# Mutations in a minibinder against a THUMP domain-containing protein

The starting design was a 65-residue minibinder that sat against the strands and adjoining loops of a THUMP domain-containing protein from Nitrososphaerota.

Target sequence: MNSGRKEKDLSKKLISLDLDEGIRIEHQSQPKKLFINRNACGNFVAQLIDKEKNQNSEINNIQYFSSDVEVLEYVKSRFNKNFSISLY

Starting design: GLPRFRVDNVLYDPKKGTWYAVYYVDGDPEPRVAYLDDPDQDKMTHRQLVALGKREARAVLAAAQ

The two are predicted to dock like this:
């Protein structure tokens, strides 16, 4: 698989993301996932769910972004290249 | 009738394992929540979740009259 194809695929999905659509990002080996959708104002909403034993608590972080580029960088920083993409 | 409201988004509650709508009533800046009570939530698209959220918020507001 081309090393940049997954990133390009996510970028395309983010750019074309309608108000009625959501993207689910799941880490391939950790109990970490991200729901990406748009709120009524049209901002990207990224909800990170992460349950790591060494932290004793479930992380539920909600971040707001105005651009697809910011969302892509957020996904890369939290998941690097270890994720799968699906629609919901 | 019922006060005017708008659903801002539908988000996931990992502790309950269910989705909830965040909505605002006209004239009130405080966000409100309405939990979705449909056993098929895990099979819903975002569009369906938002639609269900609108219905649940309406039911909550109707019950408060």
């Amino acid at each position: 698989m081309n090393s940049g194809r997954k990133e390009k695929d996510l970028s395309k999905k983010l750019i074309s993301l309608d108000l009625d659509e959501g993207i689910r990002i799941e880490h391939q080996s950790q109990p970490k996932k991200l729901f990406i959708n748009r709120n009524a104002c049209g901002n990207f909403v990224a909800q990170l769910i992460d349950k790591e034993k060494n932290q004793n608590s479930e992380i539920n972080n909600i971040q707001y972004f105005s651009s697809d580029v910011e969302v892509l960088e957020y996904v890369k920083s939290r998941f690097n290249k270890n994720f799968s993409i699906s629609l919901y | 009738g019922l006060p005017r409201f708008r659903v801002d988004n539908v988000l996931y509650d990992p502790k309950k394992g269910t989705w909830y709508a965040v909505y605002y009533v006209d004239g009130d800046p405080e966000p409100r929540v309405a939990y979705l009570d449909d056993p098929d939530q895990d099979k819903m698209t975002h569009r369906q979740l938002v639609a269900l959220g609108k219905r649940e918020a309406r039911a909550v507001l109707a019950a408060a009259q």

The binder's first strand hydrogen-bonded to target Ala40, Asn37 and Gln47 through Asp8, Asn9 and Tyr12, respectively. Binder Trp19, on the second strand, lay against target Phe35 and Tyr88, while His46 and Arg47 of the binder's helix met the target loop bearing Asp20. All structures and outcomes were computed by structure prediction, and none was measured experimentally. Each round mutated the binder from the baseline, the best design up to that point.

Round 1. Trp19 to Gln ranked far worse than the starting design. The indole had rested against target Phe35 and Tyr88, and with glutamine the binder could not be placed reliably. A smaller, polar side chain was probably a poor partner for these two aromatic rings.

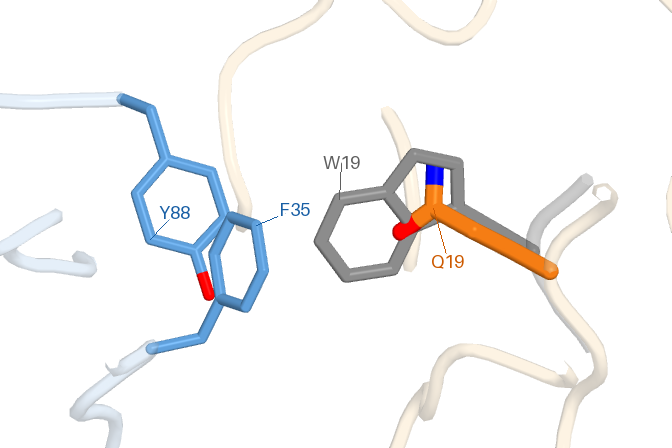
Binder Trp19 to Gln, with the old side chain in gray, the new one in orange, and target Phe35 and Tyr88 in blue. Dashes in these pictures mark polar contacts in a single prediction; some don't hold up in repeat predictions, and the text doesn't count them.

Round 2. Arg47 to Ile, in the helix, reduced predicted binding. Isoleucine still touched target Asp20 but lacked arginine's salt bridge and backbone hydrogen bond to it, and binder Thr45 lost contact with target Tyr88. Leaving the aspartate without its positive partner was a likely cost.

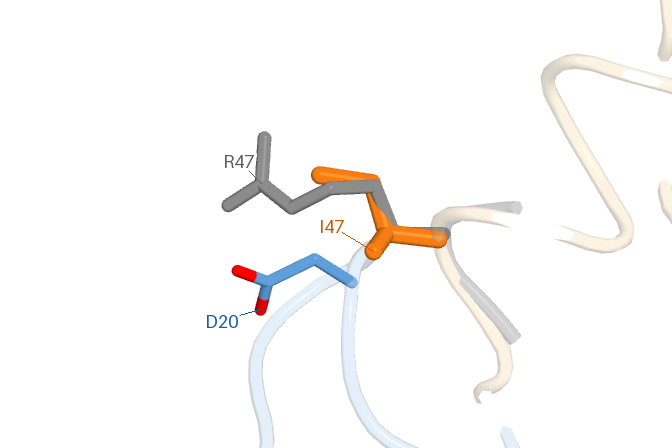
Binder Arg47 to Ile beside target Asp20.

Round 3. Asp37 to Gly with Glu56 to Arg left predicted binding essentially unchanged. Neither the loop position 37 nor the helix position 56 made steady contact with the target before or after, which may explain why such different side chains were tolerated. Neither was kept.

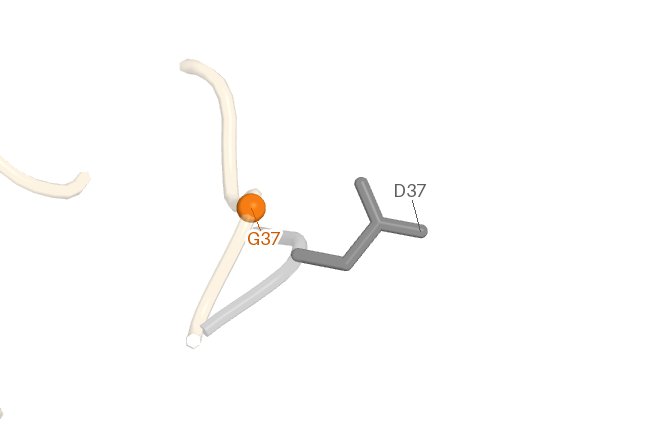
Binder Asp37 to Gly, with no target residue near enough to be drawn.

Round 4. Tyr12 to Gly with Lys15 to Glu ranked far worse, and the model gave no dependable placement. Tyr12 had leaned on target Phe35, whereas Lys15, in a loop, only grazed target Glu58. Glycine removed the ring and may have loosened the strand, and glutamate may have repelled target Glu58, but the two effects could not be separated.

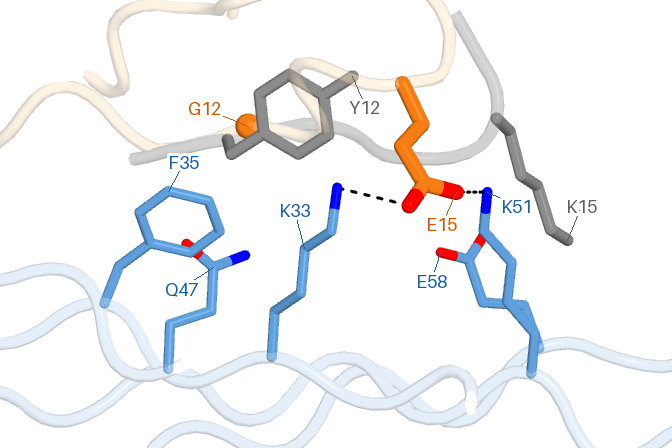
Binder Tyr12 to Gly and Lys15 to Glu, with target Lys33, Phe35, Gln47, Lys51 and Glu58.

Round 5. Combining Val10 to Ile with Tyr12 to Lys sharply reduced predicted binding, again leaving the binder's position uncertain. Val10, on the first strand, had only brushed target Asn37. Replacing the ring beside target Phe35 with a flexible, charged chain seemed the more disruptive mutation, although this round alone could not show it.

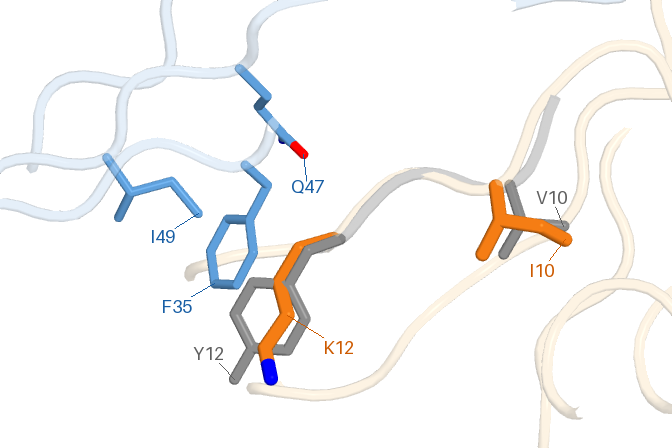
Binder Tyr12 to Lys and Val10 to Ile, with target Phe35, Gln47 and Ile49.

Round 6. Asp8 to Thr ranked about level with the baseline and was not adopted. The backbone hydrogen bond to target Ala40 gave way to a faint contact with target Asn39, from which binder Asn9 withdrew. Meanwhile binder His46 gained hydrogen bonds to target Asn37 and Tyr88, and binder Arg47 moved its salt bridge from target Asp20 to Glu21. The gains and losses may have cancelled.

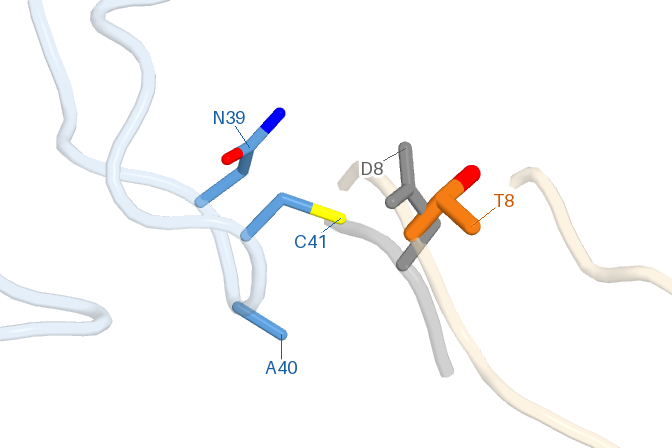
Binder Asp8 to Thr near target Asn39, Ala40 and Cys41.

Round 7. Val10 to Ile alone made no appreciable difference to the ranking and was set aside. Its backbone hydrogen-bonded to target Asn37, binder His46 reached target Gly22, and binder Pro14 lost target Asn60. This tolerance pointed to Lys12 as the main liability in round 5.

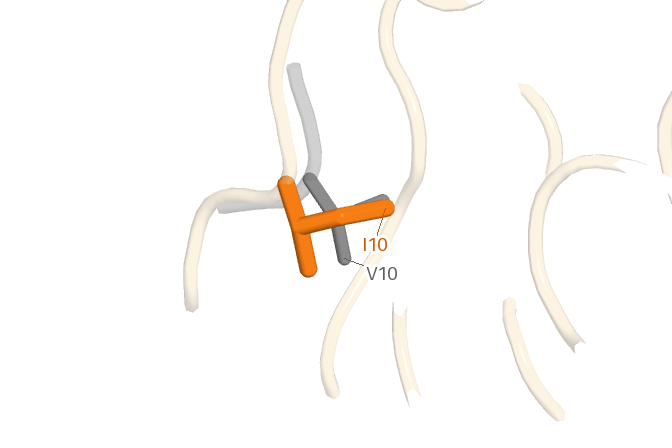
Binder Val10 to Ile, with no target residue close enough to appear.

Round 8. Asp8 to Glu with Tyr12 to Met ranked worse. Glu8 lost the backbone hydrogen bond to target Ala40. Met12 kept its backbone bond to target Gln47 but lay against target Ile49 instead of Phe35. Binder Asn9 and Pro14 also lost their packing against target Asn39 and Glu58, respectively. Either mutation could have been responsible.

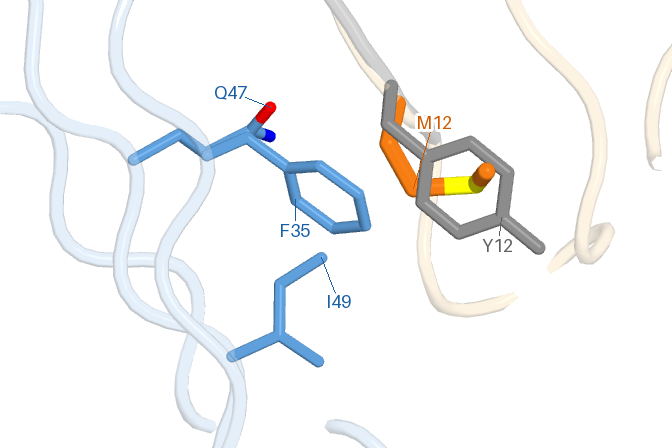
Binder Tyr12 to Met among target Phe35, Gln47 and Ile49.

Round 9. Arg6 to Tyr with His46 to Gln improved predicted binding, and both entered the baseline. On the first strand, Arg6 had made no steady contact, whereas Tyr6 packed against target Ala40, and binder Asp8 gained a further hydrogen bond to that alanine's backbone. Gln46 preserved histidine's contacts with target Asp20, Glu21, Asn37 and Tyr88. A ring covering the small, nonpolar alanine was a plausible source of the gain, but neither mutation was tested alone.

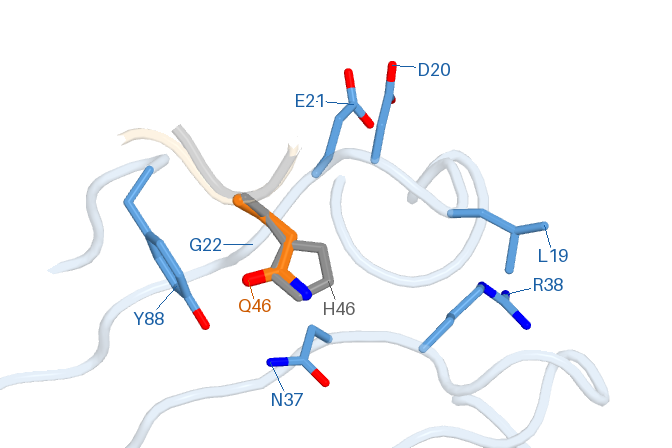
Binder His46 to Gln, with target residues including Asp20, Glu21, Asn37 and Tyr88.

Round 10. Tyr12 to Phe with Trp19 to Phe ranked far below the new baseline. Phe12 retained the baseline tyrosine's contacts with target Phe35, Ile49 and Gln47, while Phe19 kept target Phe35 but lost Tyr88. New backbone hydrogen bonds from binder Asp42 and Met44 to target Arg24 did not compensate. The smaller ring at 19 may have been unable to span both aromatics, though the missing hydroxyl at 12 could also have mattered.

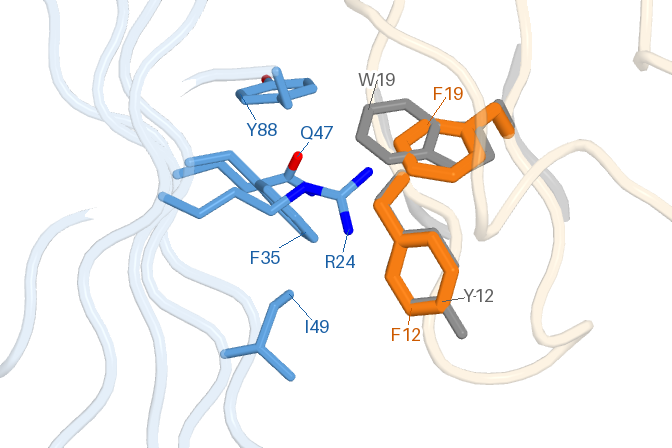
Binder Tyr12 to Phe and Trp19 to Phe, with target Arg24, Phe35, Gln47, Ile49 and Tyr88.

Round 11. With Tyr20 to Phe and Arg47 to Leu, predicted binding was reduced. Binder position 20, on the second strand, lost a marginal contact with target Ile62. Leu47 kept the packing and backbone hydrogen bond with target Asp20 but could not form the salt bridge. As in round 2, this suggested that the charge mattered, although Phe20 may have contributed.

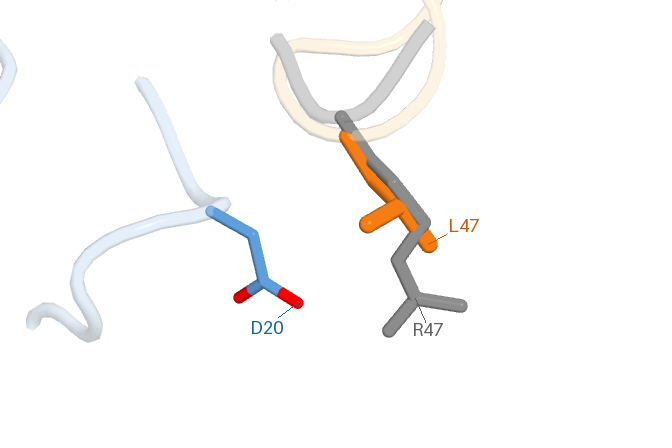
Binder Arg47 to Leu beside target Asp20.

Round 12. Leu11 to Val, on the first strand, ranked far worse. Leucine had lightly touched target Val45, Gln47 and Ile62, and the shorter valine still skimmed the last two. So small a change in contacts did not explain the size of the drop.

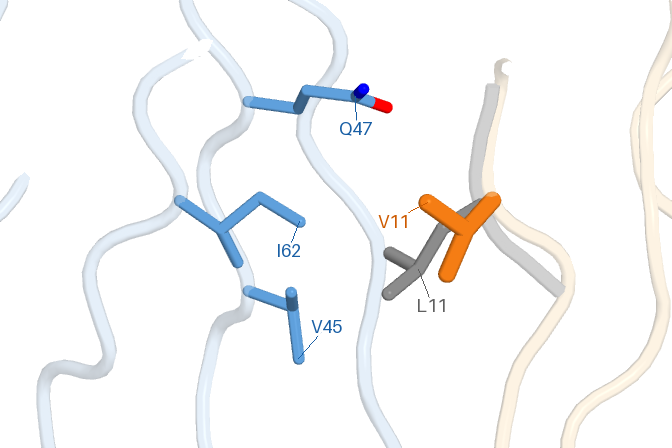
Binder Leu11 to Val facing target Val45, Gln47 and Ile62.

Round 13. Leu11 to Asn greatly reduced predicted binding, and no reliable complex emerged. Asparagine is close to leucine in size but would bring a polar amide toward target Val45 and Ile62. Together with round 12, this suggested that the site needed both leucine's reach and its nonpolar character.

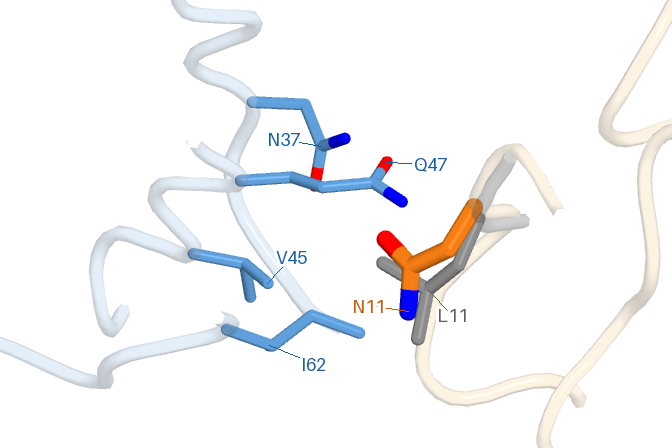
Binder Leu11 to Asn, with target Asn37, Val45, Gln47 and Ile62.

Round 14. Tyr6 to Arg with Asp8 to Thr ranked far worse. Arg6 scarcely reached target Ala40, and Thr8 kept only the backbone-to-backbone bond to it. Binder Asn9 lost target Asn37 and Asn39, and binder Trp19 lost target Tyr88, although new contacts formed with target Glu21, Gly22 and Arg24. Because Thr8 had been tolerated in round 6, losing Tyr6 was the likelier cause, with the caveat that the baselines differed.

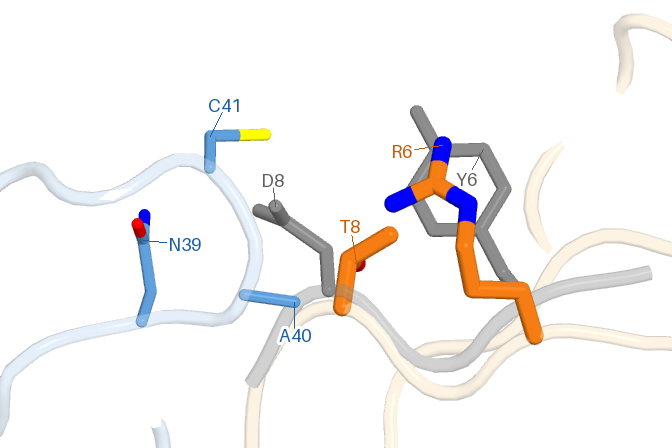
Binder Asp8 to Thr and Tyr6 to Arg near target Asn39, Ala40 and Cys41.

Round 15. Asn9 to Thr ranked better and was carried forward. Threonine kept the hydrogen bond to target Asn37 and the packing against target Asn39. Alongside it, binder Val10 gained a backbone hydrogen bond to target Asn37, and binder Leu11 settled onto target Ile62. Beta-branched threonine favors strand conformations and may have seated this segment more closely.

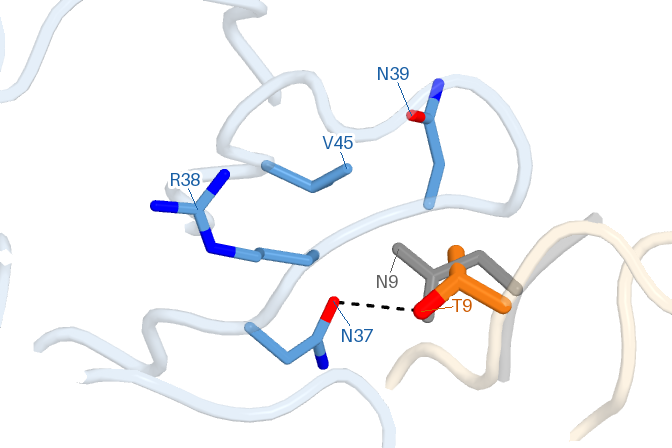
Binder Asn9 to Thr, with target Asn37, Arg38, Asn39 and Val45.

Round 16. After Gln46 to Leu, predicted binding was about the same, and the baseline stood. Leucine kept the contacts with target Asp20, Glu21, Asn37 and Tyr88, including the backbone bond to the last. Binder Leu11 and Thr45 lost their packing against target Ile62 and Tyr88, respectively. Since histidine, glutamine and leucine made similar contacts, backbone placement and bulk seemed more important here than polarity.

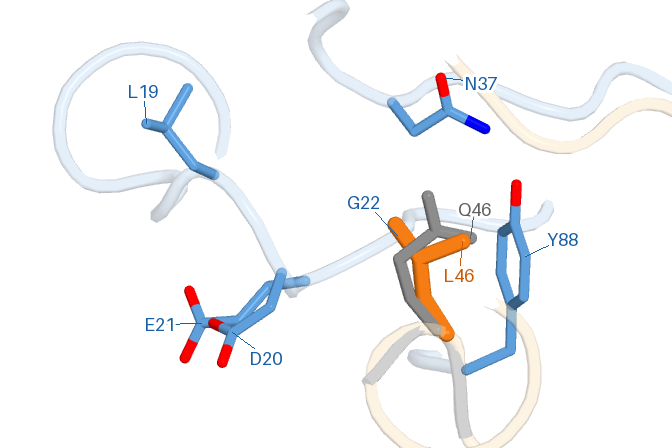
Binder Gln46 to Leu, with target residues including Asp20, Glu21, Asn37 and Tyr88.

The best design came from round 15 and carried Arg6 to Tyr, Asn9 to Thr and His46 to Gln. It ranked far better than the starting design, and its interface was predicted with confidence.

Final design: GLPRFYVDTVLYDPKKGTWYAVYYVDGDPEPRVAYLDDPDQDKMTQRQLVALGKREARAVLAAAQ

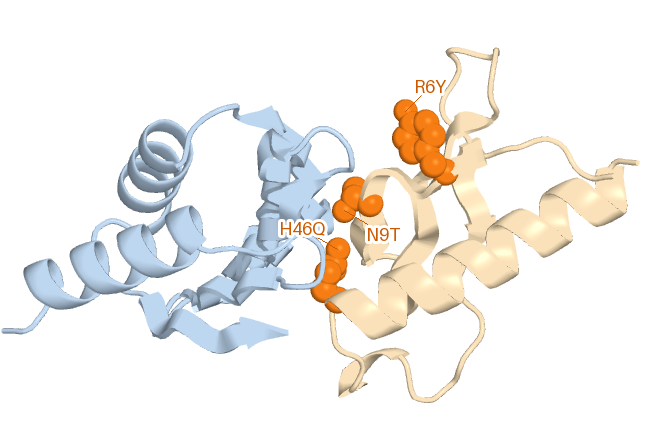
The final complex, with the target in pale blue, the binder in pale orange, and side chains that differ from the start as orange spheres.

Overall, the predictions favored a binder whose first strand hydrogen-bonded along target Ala40, Asn37 and Gln47. That strand did best with Tyr6 over target Ala40, Asp8 bonded to the same residue, a small, polar, strand-forming Thr9, and a nonpolar Leu11 reaching target Ile62. Large aromatics suited binder positions 12 and 19, with tyrosine against target Phe35 and Ile49 and tryptophan spanning target Phe35 and Tyr88. In the binder's helix, position 47 did best with a positive charge facing target Asp20, while position 46 accepted varied side chains. Binder Pro14, Thr45 and Leu49 added packing but were never mutated.

The predictions disfavored shortening Leu11 or making it polar, shrinking Trp19, and replacing Arg47 with an aliphatic residue. Every design that gave up Tyr6 or Tyr12 also ranked worse, although those mutations were always paired with another.